# Minibinder variants against a HigA2-like helix-turn-helix protein

Target, a HigA2-like helix-turn-helix domain-containing protein from Cyanophyceae: MIPVQDLQSLQGISELAIAEARSLQIRTDLMLGLQRYIQQQGWTPEQAAMRLKQPLPRIQNLMNGEISRFSVEQLIQLLASVGLHVHVSITDA

Starting minibinder, 64 residues: MSEAEIREMLRLRAPLVFQEVDKRLREAGGAEREAVLDLKRAVTVLTRDAMAGRLPYRIVVSNN

Structure prediction before any mutation:
């Protein structure tokens, strides 16, 4: 029996799945922030690769939203390499 | 960050996250599929919670 209300809650979902879902969301937020910065600078992918000191294929993966290819730490390091800082705050339950 | 900016970020994030989960589901077999289905349920709930204003954390990217 799976009531509609249970389908809209985390009850019954494994802690590993919840943690991975959060990781995907956080990585995507960081990736979007870096993508937006690159777009605002008007950089070509080749120019972004030079500025971030990354191979062009990695920048292509970044711009295509291949979030599984990046860790949170790697994304923070990429943001830092262009002078962007990441601030995280935890909200109350 | 304004409410409008938060809503736009969530609008952009959701398709990318679901695209990744659906990719994993297409590639998963056997017992792995159950774990990926569980992941999809988690992403669905967390996305709906965020759209309703229930954000347990906030990430800000800035120049300083």
């Amino acid at each position: 029996m799976i009531p509609v209300q249970d389908l809209q809650s985390l009850q019954g979902i494994s802690e590993l799945a919840i943690a991975e879902a959060r990781s995907l969301q956080i990585r995507t937020d960081l990736m979007l922030g870096l993508q937006r910065y690159i777009q605002q600078q008007g950089w070509t992918p080749e120019q972004a690769a030079m500025r971030l000191k990354q191979p062009l294929p990695r920048i292509q993966n970044l711009m295509n939203g291949e979030i599984s290819r990046f860790s949170v730490e790697q994304l923070i390091q990429l943001l830092a390499s262009v002078g962007l800082h990441v601030h995280v705050s935890i909200t109350d339950a | 960050m304004s409410e409008a900016e938060i809503r736009e970020m969530l609008r952009l994030r959701a398709p990318l996250v679901f695209q990744e989960v659906d990719k994993r589901l297409r590639e998963a077999g056997g017992a792995e599929r159950e774990a990926v289905l569980d992941l999809k349920r988690a992403v669905t709930v967390l996305t709906r919670d965020a759209m309703a204003g229930r954000l347990p954390y906030r990430i800000v990217v800035s120049n300083n």

The site has a helical part and a strand edge. Binder helix 1 lies across target Leu24, Gln25, Thr28 and Asp29, while helix 2 covers the surface from target Ser9 to Gln25. The binder's C-terminal strand pairs with the target backbone from His85 to Thr91.

All structures and effects on binding described here are computed estimates that experiments would have to confirm. Each variant carries a single binder mutation and is compared with the parent, the best design up to that point. A mutation is carried forward only if it improves on the parent.

## 1. Asp38Ala

Asp38Ala is predicted to be neutral. In helix 2, the aspartate rests against target Ile13 and Ala17 and hydrogen-bonds to the side chain and backbone of target Ser14. Alanine gives up those bonds and only grazes the surface. The bonds may do little more than repay the cost of removing water from a carboxylate.

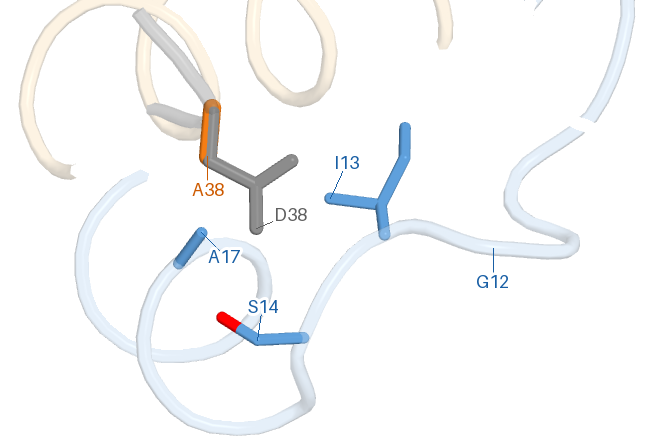
Asp38Ala beside target Gly12, Ile13, Ser14 and Ala17, with the old side chain in gray, the new one in orange and target residues in blue. Throughout, dashed lines are the polar contacts of just the one model drawn; the text follows the consensus of the predictions, so the two can differ.

## 2. Val60Thr

Val60Thr leaves predicted affinity about the same. Both residues make a backbone hydrogen bond with target His87. Threonine shares valine's branched shape and preference for strands, which probably explains why the pairing accommodates it.

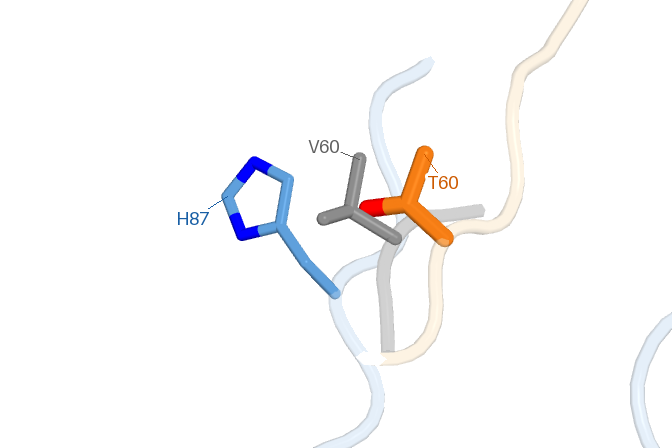
Val60Thr next to target His87.

## 3. Val17Gln

With Val17Gln, predicted affinity decreases. Valine in helix 1 fits against target Leu24, Gln25 and Thr28, whereas glutamine retains only Gln25. A long polar side chain seems a poor substitute for a compact hydrophobic one on this helical face. New contacts from binder Met9 and Tyr57 to target Asp29 do not compensate, and Val17 stays.

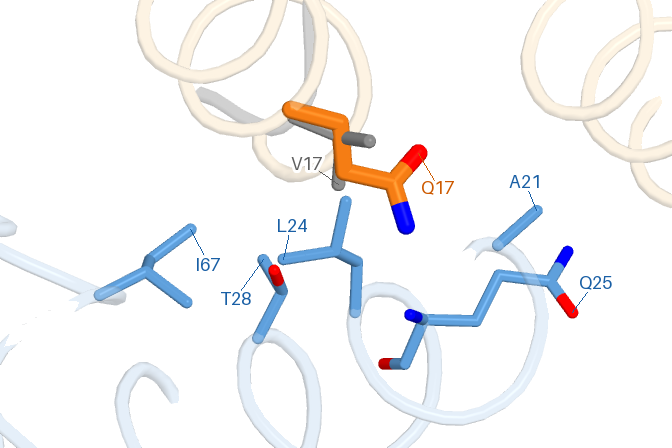
Val17Gln among target Ala21, Leu24, Gln25, Thr28 and Ile67.

## 4. Val61Ser

Val61Ser is predicted to be deleterious. This strand valine nestles against target Leu79 and Leu84, while the smaller, polar serine finds no lasting partner. Backbone hydrogen bonds from binder Leu55 and Pro56 to target Thr91 also disappear, suggesting that the hydrophobic anchor helps seat the whole strand. The parent keeps valine.

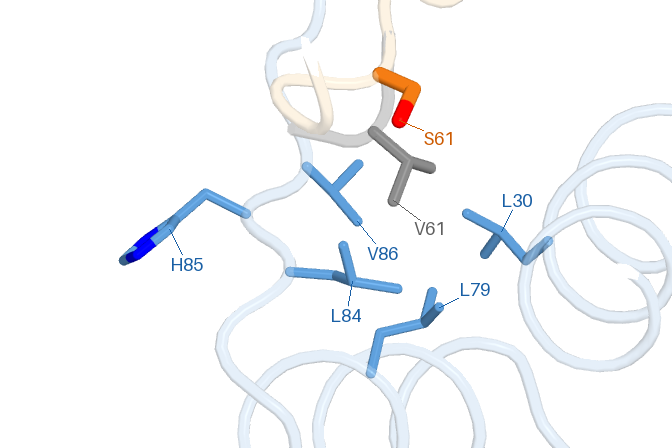
Val61Ser with target Leu30, Leu79, Leu84, His85 and Val86.

## 5. Met9Phe

The helix 1 mutation Met9Phe is predicted to be damaging. Methionine only brushes target Asp29, Leu32 and Arg36, and phenylalanine sits more firmly against Asp29 and Leu32. The added contact does not explain the result, although pressing a rigid nonpolar ring against a carboxylate could carry a cost.

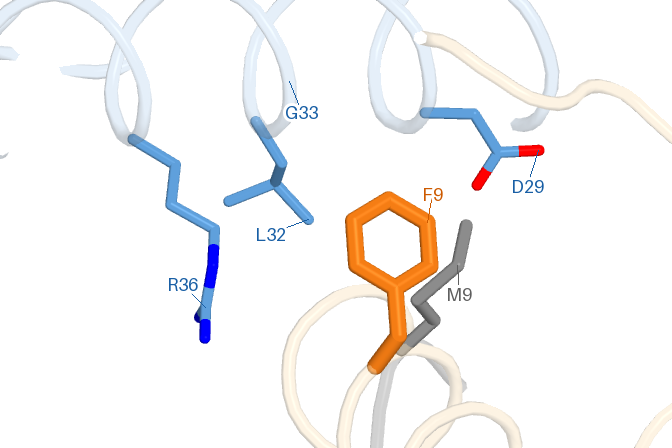
Met9Phe near target Asp29, Leu32, Gly33 and Arg36.

## 6. Arg58Glu

The charge reversal Arg58Glu is predicted to be tolerated. The strand keeps its backbone hydrogen bond to target Ser89, an interaction that needs no particular side-chain charge. Binder Asn64 gains packing and a hydrogen bond with target His85, without a net advantage. The starting design is still the parent.

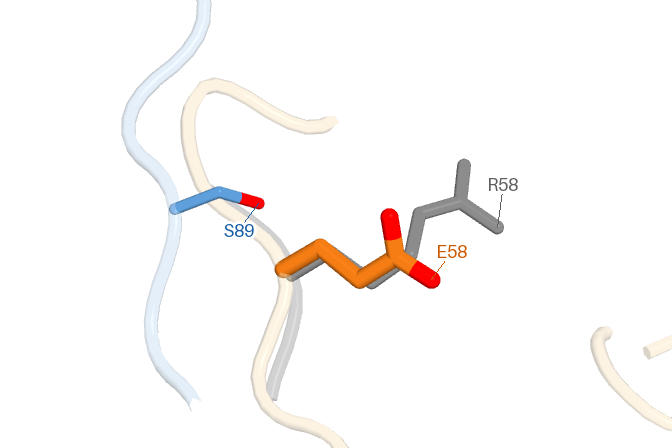
Arg58Glu opposite target Ser89.

## 7. Gln19Arg

Predicted affinity increases with Gln19Arg. The glutamine in helix 1 has no persistent target contact, but arginine hydrogen-bonds to the backbone of target Asn64 and Gly65. Its length and its guanidinium donors probably suit the carbonyl oxygens available where a target helix gives way to a loop.

The gain comes even though binder Lys23 loses its salt bridge to target Glu66 and binder Leu16 loses contact with target Leu32. Binder Glu20 also no longer lies close to target Glu66, which may relieve some repulsion. This variant becomes the parent.

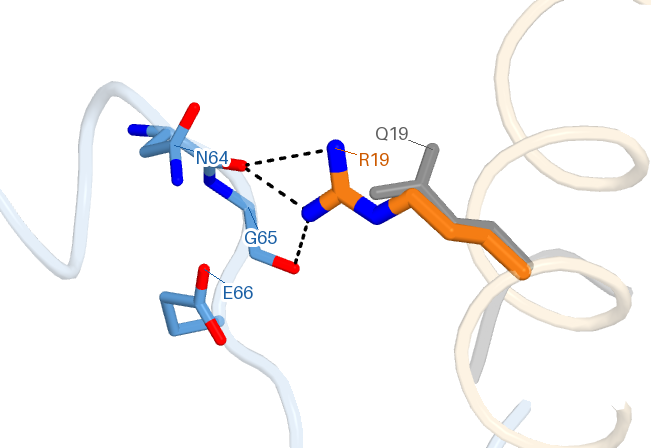
Gln19Arg alongside target Asn64, Gly65 and Glu66.

## 8. Thr47Lys

Thr47Lys, in helix 2, is predicted to be neutral. Threonine hydrogen-bonds to target Gln25, which lysine merely skims. Elsewhere, binder Val17 loses its contact with Gln25, while binder Leu16 and Lys23 regain theirs with target Leu32 and Glu66, respectively. These shifts may cancel out, and Thr47 remains.

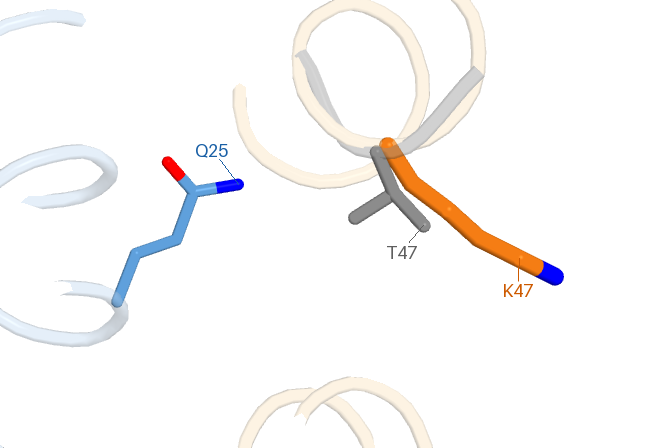
Thr47Lys beside target Gln25.

## 9. Leu16Asp

Leu16Asp decreases predicted affinity. Leucine lies against target Thr28, whereas aspartate contacts target Gly65 instead. Its helix 1 neighbors Arg13 and Val17 both lose their packing with target Gln25. A short, charged side chain probably cannot replace the leucine's nonpolar surface and loosens the fit of the helix.

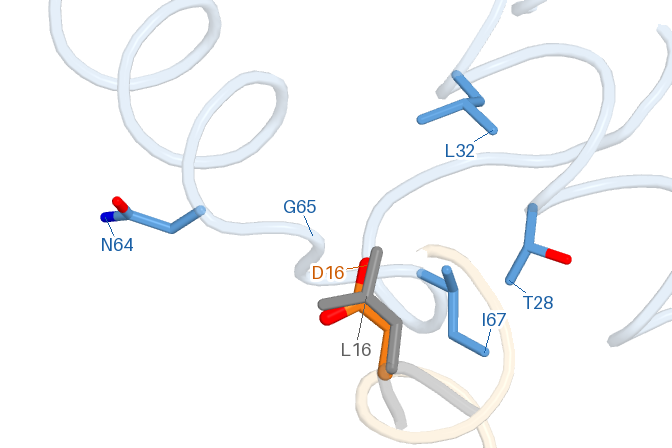
Leu16Asp with target Thr28, Leu32, Asn64, Gly65 and Ile67.

## 10. Lys40Arg

Predicted affinity is essentially unchanged by Lys40Arg. Neither side chain engages the target consistently from this helix 2 position, and the positive charge is conserved. Binder Arg13 gains packing with target Asp29 and binder Asn64 hydrogen-bonds to target His85, but the variant does not displace the parent.

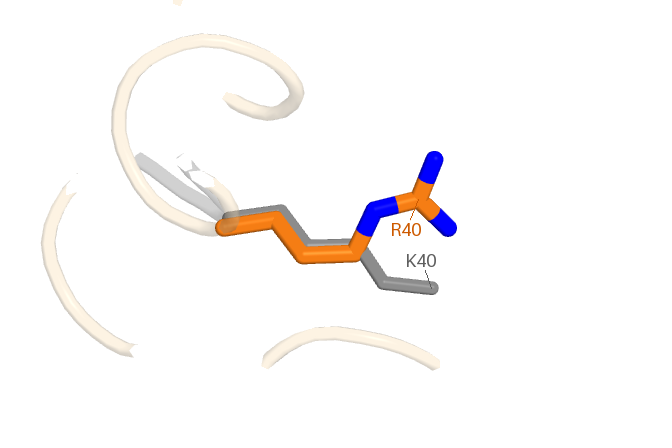
Lys40Arg, with no target residue near enough to be drawn.

## 11. Asn64Met

At the binder's C-terminus, Asn64Met is predicted to be tolerated. Asparagine makes only glancing contact with target His85 and His87, and methionine does likewise with His85. The chain end is probably too loosely held to profit from a more hydrophobic side chain.

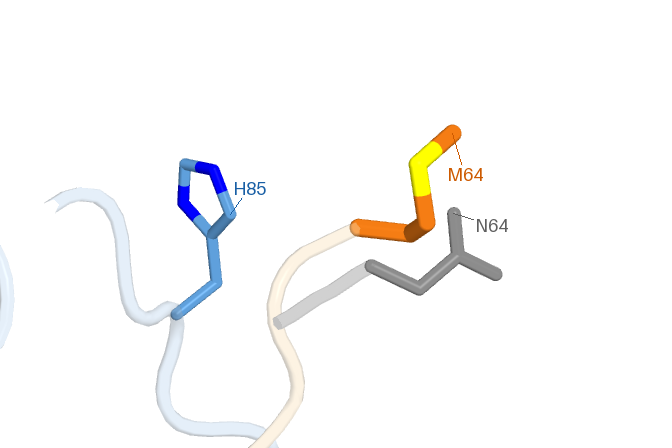
Binder Asn64Met near target His85.

## 12. Pro15Ala

Pro15Ala is predicted to be beneficial. Neither residue has a stable contact with the target, so the contacts offer no explanation. Proline lacks the backbone NH used in helical hydrogen bonding, whereas alanine favors helices. The mutation may therefore steady helix 1 between the interface residues Arg13 and Leu16. Ala15 joins Arg19 in the parent.

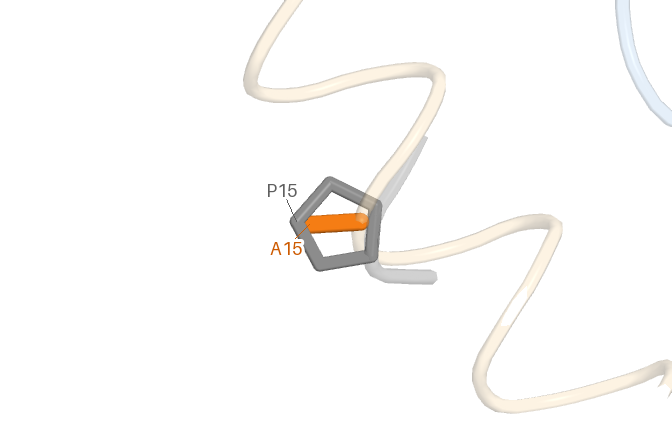
Pro15Ala, with no target residue within drawing range.

## 13. Asp38Asn

Asp38Asn has little effect on predicted affinity. Despite its similar shape, asparagine loses the hydrogen bonds to target Ser14 and only lightly touches target Ile13 and Ala17, while binder Ala42 gains contact with Ala17. Together with the alanine variant, this suggests that the aspartate's bonds contribute little net binding energy in the model.

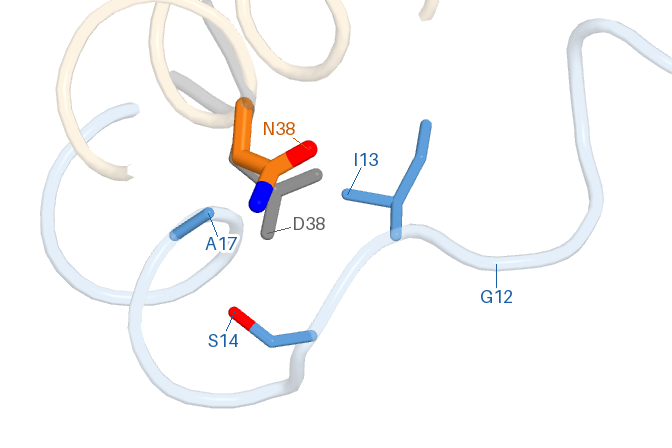
Asp38Asn beside target Gly12, Ile13, Ser14 and Ala17.

## 14. Leu55Glu

Leu55Glu, in the loop before the strand, is predicted to be advantageous. The leucine's backbone hydrogen bond to target Thr91 is lost, and glutamate makes only faint contact with target Gln25 and Thr91. Farther along, binder Val61 gains contact with target Gly33.

The local contacts do not account for the improvement. A polar residue may suit this loop better, or the strand may settle differently. Glu55 is carried forward with Ala15 and Arg19.

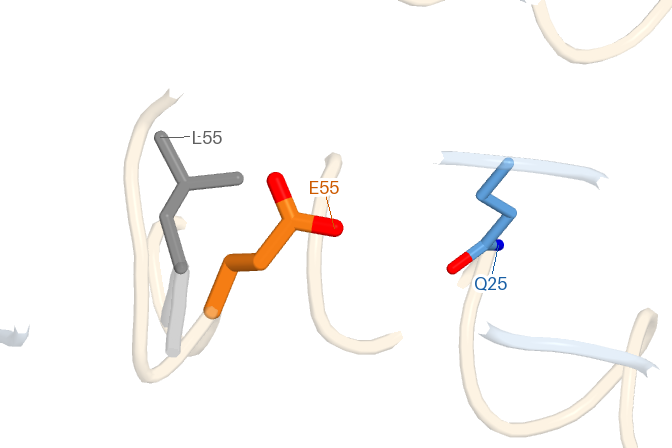
Leu55Glu near target Gln25.

## 15. Arg24Lys

Arg24Lys is predicted to be neutral. The helix 1 arginine forms a salt bridge with target Glu20 but also lies near the positive charge of target Arg27. Lysine maintains neither interaction, so the lost attraction may be balanced by lost repulsion. The parent retains Arg24.

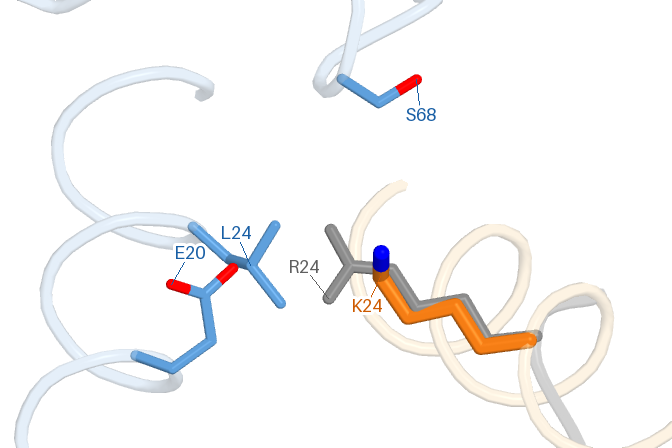
Binder Arg24Lys with target Glu20, Leu24 and Ser68.

## 16. Tyr57Trp

With Tyr57Trp, predicted affinity holds steady. Both aromatic side chains extend from the strand to lie against target Arg22 and Ile26. The site appears to have room for the larger ring without rewarding it, and Tyr57 stays.

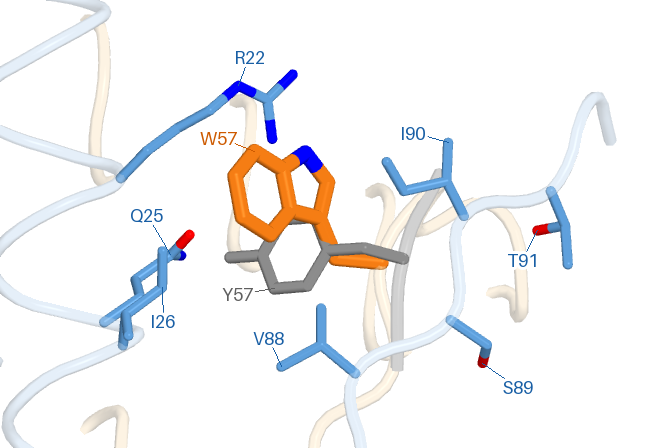
Tyr57Trp among target Arg22, Gln25, Ile26, Val88, Ser89, Ile90 and Thr91.

## Final design and what the predictions favor

The best design combines Pro15Ala, Gln19Arg and Leu55Glu: MSEAEIREMLRLRAALVFREVDKRLREAGGAEREAVLDLKRAVTVLTRDAMAGREPYRIVVSNN

Its predicted binding is far better than that of the starting design, and its interface is modelled with confidence.

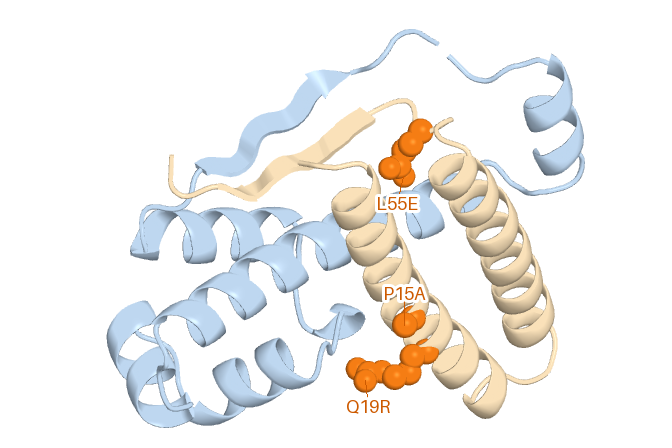
The final complex, with the target in pale blue, the binder in pale orange and the side chains that differ from the start as orange spheres.

The predictions favor a binder that covers the target's helical face and pairs with its strand edge. On helix 1, nonpolar Leu16 and Val17 cover the patch around target Thr28, Arg13 forms a salt bridge with target Asp29, and Arg19 supplies a long hydrogen-bond donor for the backbone of target Asn64 and Gly65. Helix 2 adds hydrophobic contact through Leu39, Ala42, Val43, Val45 and Leu46, although these residues, like Arg13, are untested by mutation.

On the binder strand, the predictions favor hydrophobic Val61 against target Leu79 and Leu84, and accept tyrosine or tryptophan at position 57. Positions 58, 60 and 62 pair through their backbones, and the substitutions at 58 and 60 are tolerated. Away from the main contacts, alanine is preferred to proline at binder position 15, and glutamate to leucine at 55. The mutations at binder positions 24, 38, 40, 47 and 64 make little difference.

The changes to avoid, on these predictions, are polar or charged replacements for the binder's hydrophobic anchors at 16, 17 and 61, and phenylalanine at position 9.